The target is a DUF1804 family protein from Pseudomonas aeruginosa, possibly a single domain of it, and the binder is a nanobody.

Target sequence: MAHPKETRDALRRAYVLDRQSLEVAAAMFGVSGTARRWKQQAEAEGDDWDKAQSAQLLAGGGLEDVARQVLAGLVTQFQATMEAIQVDVDIKSPP

Starting nanobody: QVQLQESGGGLVQPGGSLRLSCAASGTTIDDGVRGWYRQAPGKERELVASIGKADKTVYAESVEGRFTISRDNVKNTLYLQMNSLKPEDTAMYYCRDMISDSWGQGTQVTVSS

Modelled complex:
Amino acid sequence: MAHPKETRDALRRAYVLDRQSLEVAAAMFGVSGTARRWKQQAEAEGDDWDKAQSAQLLAGGGLEDVARQVLAGLVTQFQATMEAIQVDVDIKSPP
Amino acid sequence: QVQLQESGGGLVQPGGSLRLSCAASGTTIDDGVRGWYRQAPGKERELVASIGKADKTVYAESVEGRFTISRDNVKNTLYLQMNSLKPEDTAMYYCRDMISDSWGQGTQVTVSS
Repeated sequence: MAHPKETRDALRRAYVLDRQSLEVAAAMFGVSGTARRWKQQAEAEGDDWDKAQSAQLLAGGGLEDVARQVLAGLVTQFQATMEAIQVDVDIKSPP
Repeated sequence: QVQLQESGGGLVQPGGSLRLSCAASGTTIDDGVRGWYRQAPGKERELVASIGKADKTVYAESVEGRFTISRDNVKNTLYLQMNSLKPEDTAMYYCRDMISDSWGQGTQVTVSS
């Protein structure tokens, strides 16, 4: 374990972004004895890995199916879905 | 400076097999944690398989039993053996050094009739 900071950052990415359990990720990185402490220390410093994982789920499309259900309901209602689609088209237009 | 280059992608019929390779330089494959990721159109990049300390392996549920990650320390190369391929396996596949957070350029796998 020649570079514990680099390994801790990698563990964070595996937990937060890849959504692996802390136990599995810690074993993969060879840090099963320290992973919980690192997570607790990060939380004390204002970096709550559980909140970060939840934020990535909401932002990254892990709830993509939920968003698709809402969009599908709007399409069946009327042109309200067209307005959502039209906003996406307007974003692509150059100023 | 870690550099990774994937190869072995291509077009294959459902039920077929491919073996992806990832040649590494600037690091040794046996001293790190490596993974294969994939990204299908319209989806976020997802972990497919990883290999770590003591050759511990982790697989995505969707590929378990069909894909096998391995490494060859002499050639400094990471492999992904993909068997029983399905259309939903169609994606760009990326090799990653998960410690340095380095990515390869990707290799396309297309599973179609």

Numbering runs sequentially along each chain, not by an antibody scheme. The site on the target is mostly helical, combining a hydrophobic patch at A27, M28 and F29 with acidic E6 and D18, basic R13 and polar Q20. All structures and binding effects described here are computed, and none comes from experiment. Each trial mutates the baseline, the best nanobody so far.

## Trial 1

Q: What happens with S50I and K53W in the CDR2 loop and M98K in CDR3?

A: The variant is predicted to bind far more weakly and is set aside. In the baseline, S50 grazes target Q20 and M28, K53 lies against target M28, F29 and G30, and M98 rests on target F29. Added bulk in CDR2 might crowd this patch, but the variant has no reliable bound structure to show it.

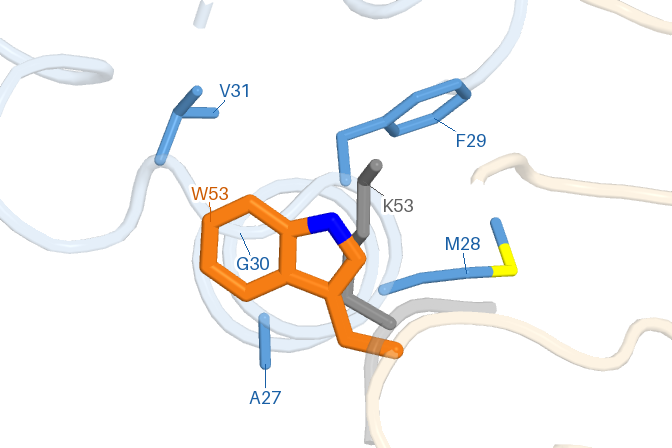
K53W is shown near target M28, F29 and G30, with the old side chain gray, the new one orange and target residues blue. Each close-up shows one of several predicted models, with close polar atoms joined by dashes; the text follows the consensus of the predictions, so the two can differ.

## Trial 2

Q: How does the nanobody fare with S50G in CDR2 and R96D and D101L in CDR3?

A: It underperforms badly in silico. Binder R96 and D101 form salt bridges with target D18 and R13, respectively. Aspartate at 96 would face another acid, and leucine cannot pair with a charge, which may be why no credible complex emerges.

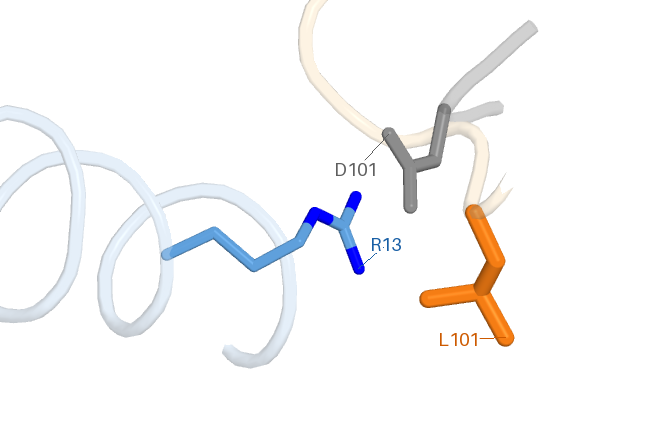
D101L is shown beside target R13.

## Trial 3

Q: What comes of pairing V33F in CDR1 with M98G?

A: The pair is computed to be very unfavorable. Binder V33 meets target M28 and F29, and M98 also leans on that phenylalanine. An added ring may be too large, while glycine removes packing and loosens the loop. Neither effect is isolated, and the new contacts are uncertain.

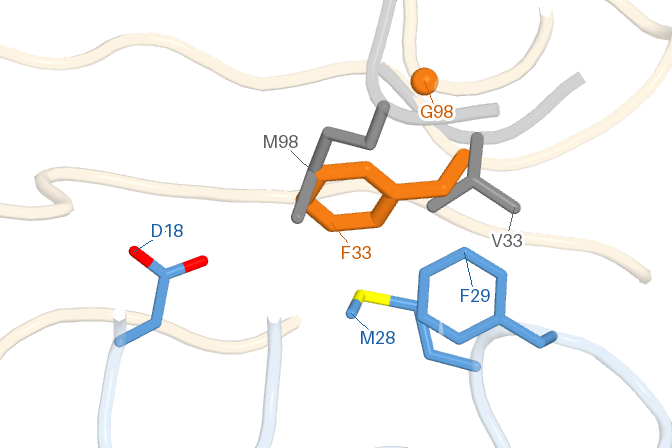
M98G and V33F appear with target D18, M28 and F29.

## Trial 4

Q: Suppose we combine V33I with S100M and D101N in CDR3?

A: This is predicted to weaken binding greatly, leaving no dependable placement. Isoleucine adds a carbon beside target M28 and F29, methionine replaces a serine that only brushes target E6, and asparagine removes the charge facing target R13. We cannot tell which matters most.

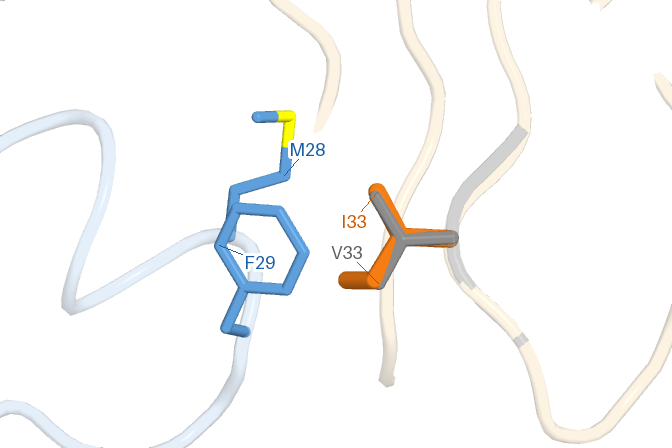
V33I is drawn with target M28 and F29.

## Trial 5

Q: What do two alanines, S100A and D101A, do to CDR3?

A: They are predicted to be harmless but bring no gain, so the baseline stays. Binder A100 skims target E6 as serine does. A101 loses the salt bridge and most contact with target R13, and the bridge from binder R96 to target D18 also disappears. Apparently neither bridge is indispensable here, so losing the D101 charge is unlikely to explain the earlier losses alone.

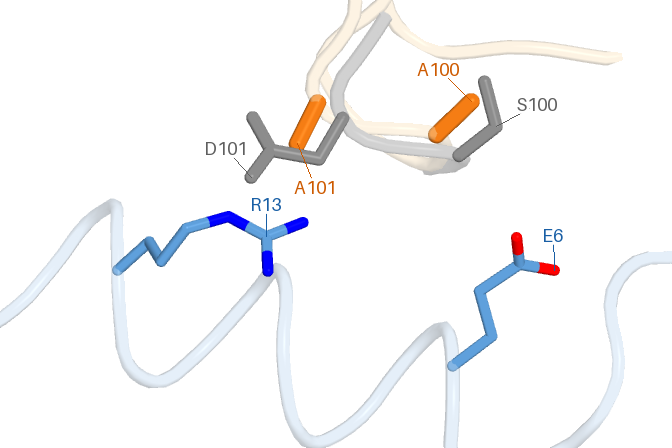
D101A and S100A are shown with target E6 and R13.

## Trial 6

Q: What follows from K56R in CDR2 together with R96Q?

A: The combination is predicted to be very harmful, and its bound geometry is unresolved. Binder K56 contacts target A27, and arginine keeps its charge in a broader group. Glutamine at 96 gives up the charge paired with target D18, but since that bridge lapses harmlessly in trial 5, the explanation is incomplete.

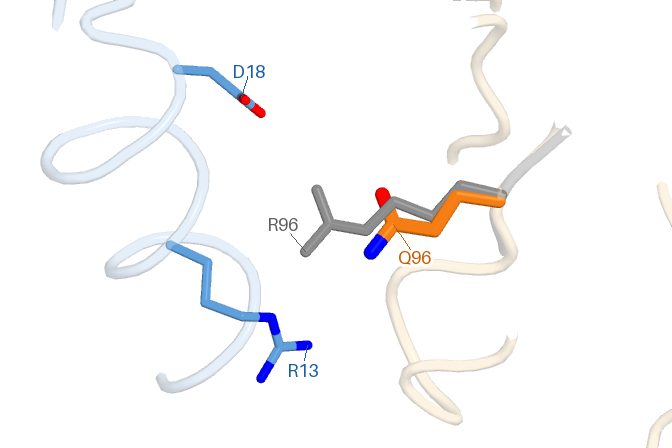
R96Q appears alongside target R13 and D18.

## Trial 7

Q: How do three conservative mutations, V33I, V58I and I99L, compare with the baseline?

A: They underperform in silico and are dropped. Binder I33 keeps target M28 and F29, and I58 adds target Q20 to V24 and M28. L99 retains target E6, F29 and a backbone hydrogen bond to R13 while reaching A2 and T7. The contacts do not explain the loss; touching more residues need not mean fitting better.

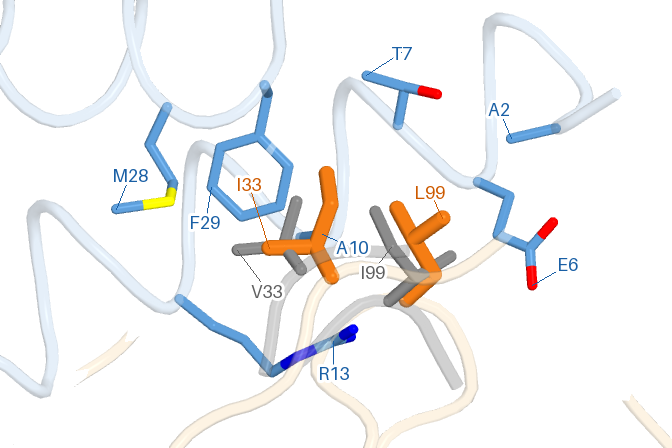
I99L and V33I are shown among target A2, E6, T7, R13, M28 and F29.

## Trial 8

Q: What if two CDR2 lysines are replaced, through K53H and K56I?

A: The variant is predicted to bind more tightly and becomes the baseline. Binder H53 keeps the backbone-to-backbone hydrogen bond with target M28 and the contact with G30, though it packs less on M28 and F29. I56 reaches target M28 as well as A27. Isoleucine plausibly suits this nonpolar surface better than lysine, but the gain belongs to the pair.

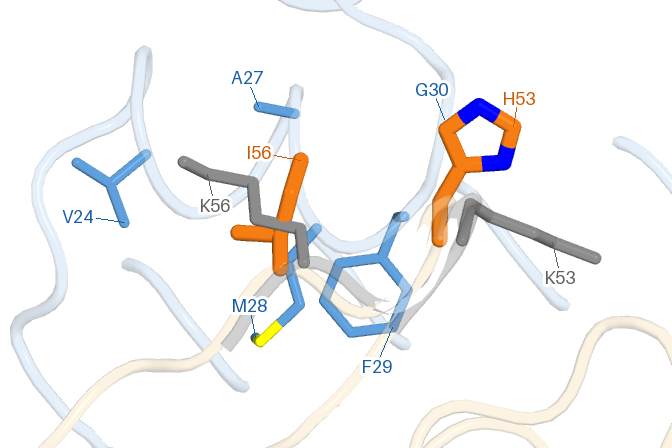
K53H and K56I are drawn with target A27, M28, F29 and G30.

## Trial 9

Q: Where do S50L, R96N and I99W take this baseline?

A: They are predicted to weaken binding sharply. Binder S50 now sits against target M28, R96 pairs with target D18, and I99 nestles against target E6 and F29. Two larger side chains could overfill these spaces while a charge pair is lost, though no trustworthy structure confirms it.

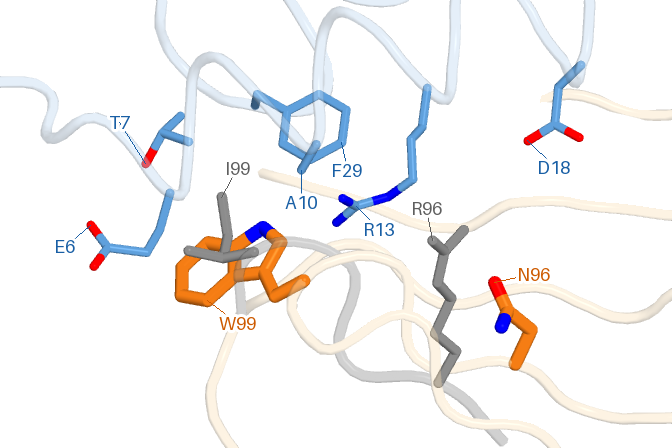
I99W and R96N appear with target E6, R13, D18 and F29.

## Trial 10

Q: What is the effect of two aromatic mutations in CDR3, M98F and D101Y?

A: It is computed to be strongly unfavorable, with no clear binding arrangement. Flexible M98 lies against target F29, and compact D101 pairs with target R13. Rigid rings may fit poorly in one or both places.

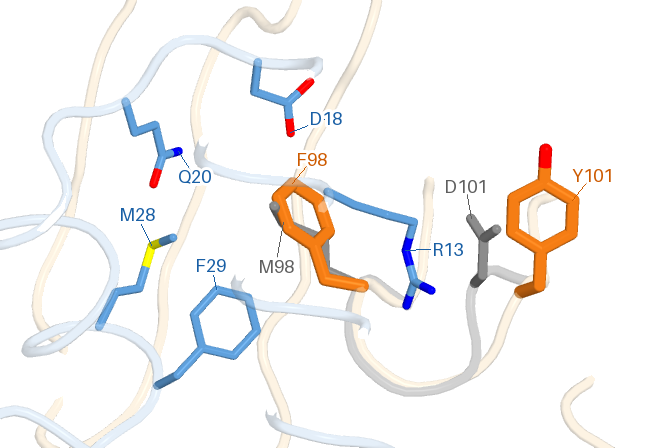
M98F and D101Y are shown near target R13, D18 and F29.

## Trial 11

Q: And what about G52M in CDR2 with D101W?

A: This variant is predicted to bind much more weakly and cannot be placed with confidence. Binder G52 just reaches target M28, so a side chain there might collide with it. Tryptophan at 101 removes the bridge to target R13, as the tolerated alanine does, but adds far more bulk.

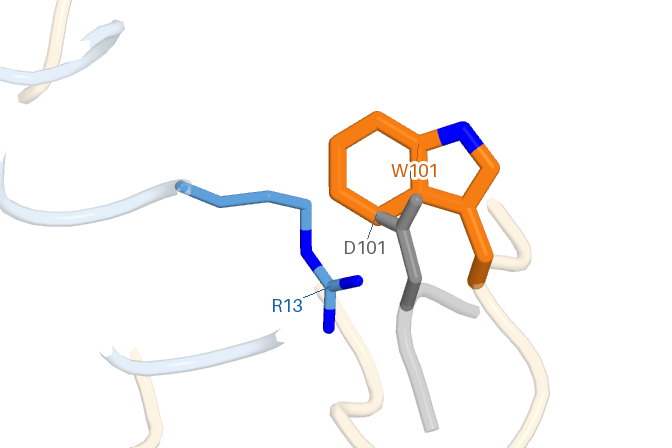
D101W is drawn next to target R13.

## Trial 12

Q: How does the interface respond to S50G, M98R and S100K?

A: The set is predicted to strengthen binding, and all three mutations enter the baseline. Binder R98 keeps the backbone hydrogen bond to target R13 and the packing on F29, adding a salt bridge to D18 and a hydrogen bond to Q20. K100 turns a glancing contact with target E6 into packing and a salt bridge, while G50 loses most contact with target M28. Long basic side chains reaching the two acids are the likeliest source of the gain, although neither is tested alone.

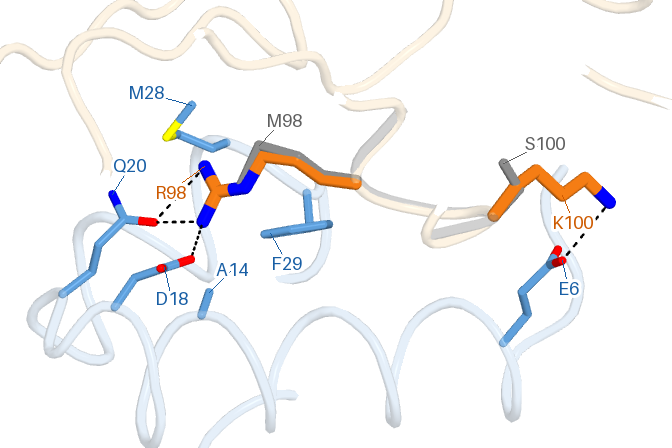
M98R and S100K appear with target E6, D18, Q20 and F29.

## Trial 13

Q: What do we get from two leucines in CDR2, I56L and V58L?

A: The design underperforms by a wide margin in silico. Binder I56 covers target A27 and M28, and V58 also touches that methionine. Leucine stays hydrophobic but branches farther from the backbone, so shape may matter here, although the new packing cannot be established.

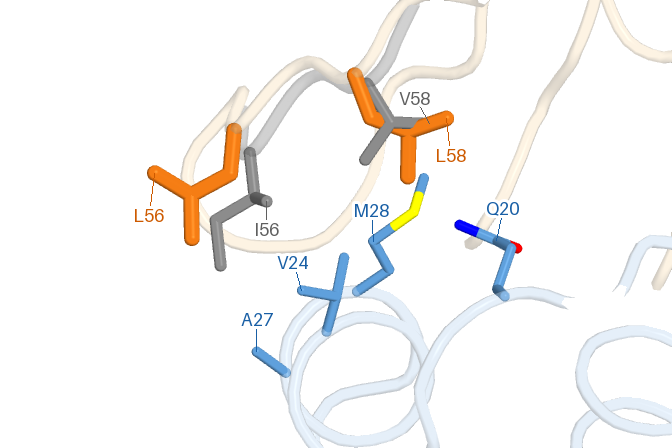
V58L and I56L are shown with target V24, A27 and M28.

## Trial 14

Q: What happens to CDR3 with R98P and D101N?

A: These mutations are predicted to be severely harmful, and no convincing complex results. Proline cannot reproduce the side-chain bonds from R98 to target D18 and Q20, and it may distort the backbone that bonds to target R13. Asparagine also removes the charge facing that arginine.

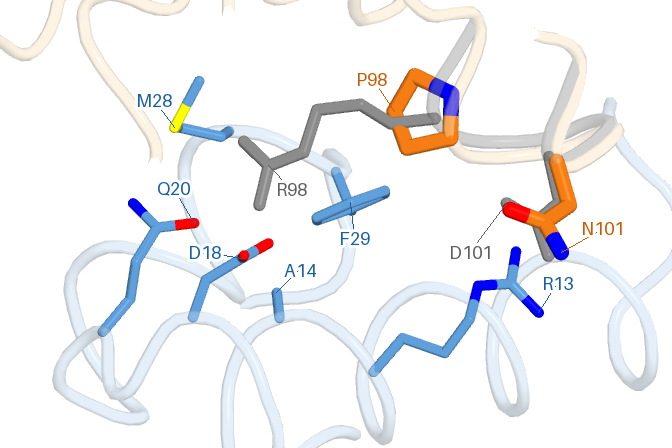
R98P and D101N are drawn near target R13, D18, Q20 and F29.

## Trial 15

Q: How does D101N fare when its partner is V58I?

A: Together they are computed to be highly unfavorable. The baseline residues contact target R13 and M28, respectively, but the variant's contacts are undetermined. Each mutation has appeared in other losing combinations, never alone, so either could be responsible.

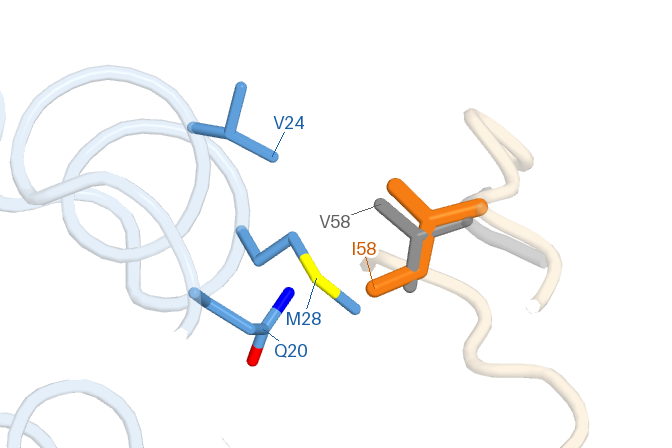
V58I appears beside target Q20, V24 and M28.

## Trial 16

Q: What results from R34V in CDR1 and G50S, which restores the original serine?

A: The pair is predicted to be helpful and is carried forward. Neither arginine nor valine at binder position 34 touches the target steadily, and position 50 only grazes target M28 either way. Binder I99 even loses its backbone hydrogen bond to target R13. The contacts leave this gain unexplained, though an effect within the nanobody is possible.

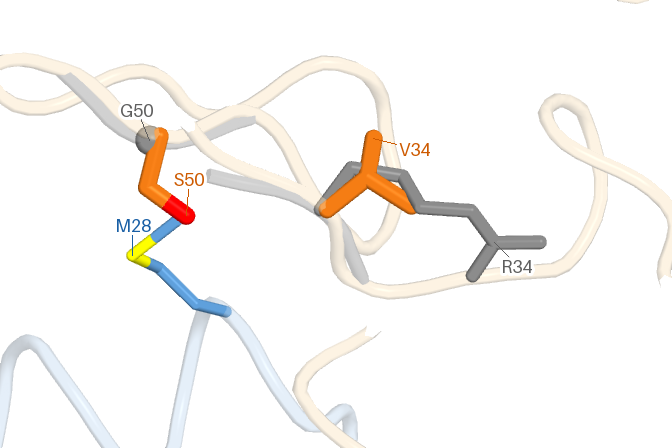
G50S and R34V are shown with target M28.

## Trial 17

Q: What if CDR2 takes S50W and G52E?

A: The nanobody is predicted to bind far more weakly, with no settled position on the target. Both baseline residues are small and lightly touch target M28. That light contact need not mean spare room, and a large ring or an acid may be hard to accommodate beside methionine.

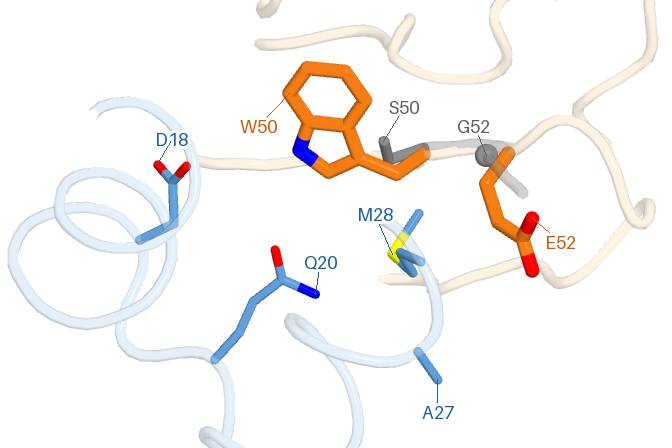
S50W and G52E appear with target D18, Q20, A27 and M28.

## Trial 18

Q: How do H53D and V58N in the same loop turn out?

A: They underperform heavily in silico. In this baseline, H53 packs against target M28 and G30 and bonds to the M28 backbone, while V58 also rests on that methionine. An acid and an amide probably suit this nonpolar patch poorly, though their placement is unreliable.

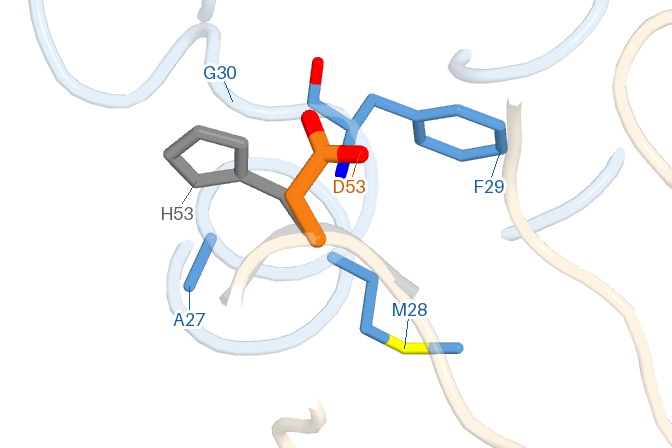
H53D is drawn with target A27, M28, F29 and G30.

## Trial 19

Q: What do G52F and D101S do together?

A: They are predicted to weaken binding markedly, leaving the complex ill defined. Serine gives up the salt bridge to target R13, but alanine's earlier tolerance there points suspicion toward the phenylalanine, which could crowd target M28.

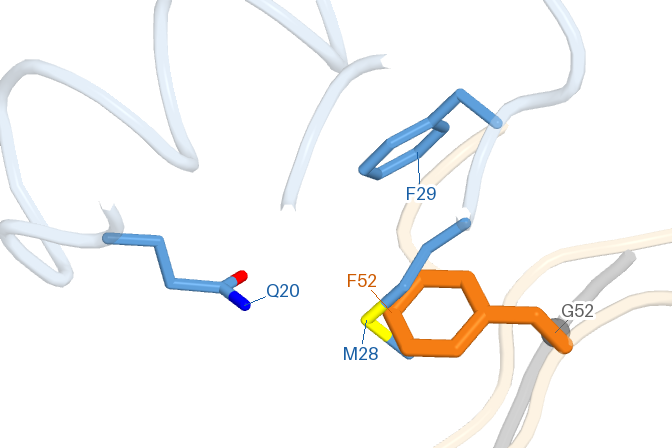
G52F is shown near target Q20, M28 and F29.

## The resulting design

The best design is that of trial 16, which far outperforms the start in silico and has a confidently predicted interface. It carries R34V, K53H, K56I, M98R and S100K, with serine back at position 50.

Final nanobody: QVQLQESGGGLVQPGGSLRLSCAASGTTIDDGVVGWYRQAPGKERELVASIGHADITVYAESVEGRFTISRDNVKNTLYLQMNSLKPEDTAMYYCRDRIKDSWGQGTQVTVSS

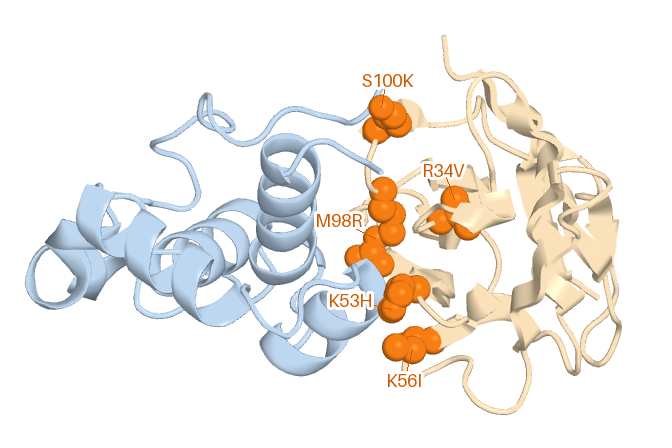
The whole final complex is shown with the target pale blue, the binder pale orange and side chains that differ from the start as orange spheres.

## What this target wants

Around target A27, M28, F29 and G30, the predictions favor closely fitted, mostly nonpolar side chains: binder V33, I56, V58 and I99, with H53 supplying packing and a backbone hydrogen bond. Small residues are favored at binder positions 50 and 52.

At the target's acids, they favor long basic side chains, with binder R98 reaching target D18 and nearby Q20, and K100 reaching target E6. Binder R96 and framework residues Y37 and L47 also surround target D18. Binder D101 pairs with target R13, although alanine is tolerated there in one combination.

The predictions disfavor combinations that add bulk at binder positions 33, 50, 52 or 101, replace R96, put glycine or proline at 98, or bring acids against the hydrophobic patch. Even conservative swaps involving V58 fare poorly. Because every trial changes several residues, these preferences are firmer for combinations than for any single mutation.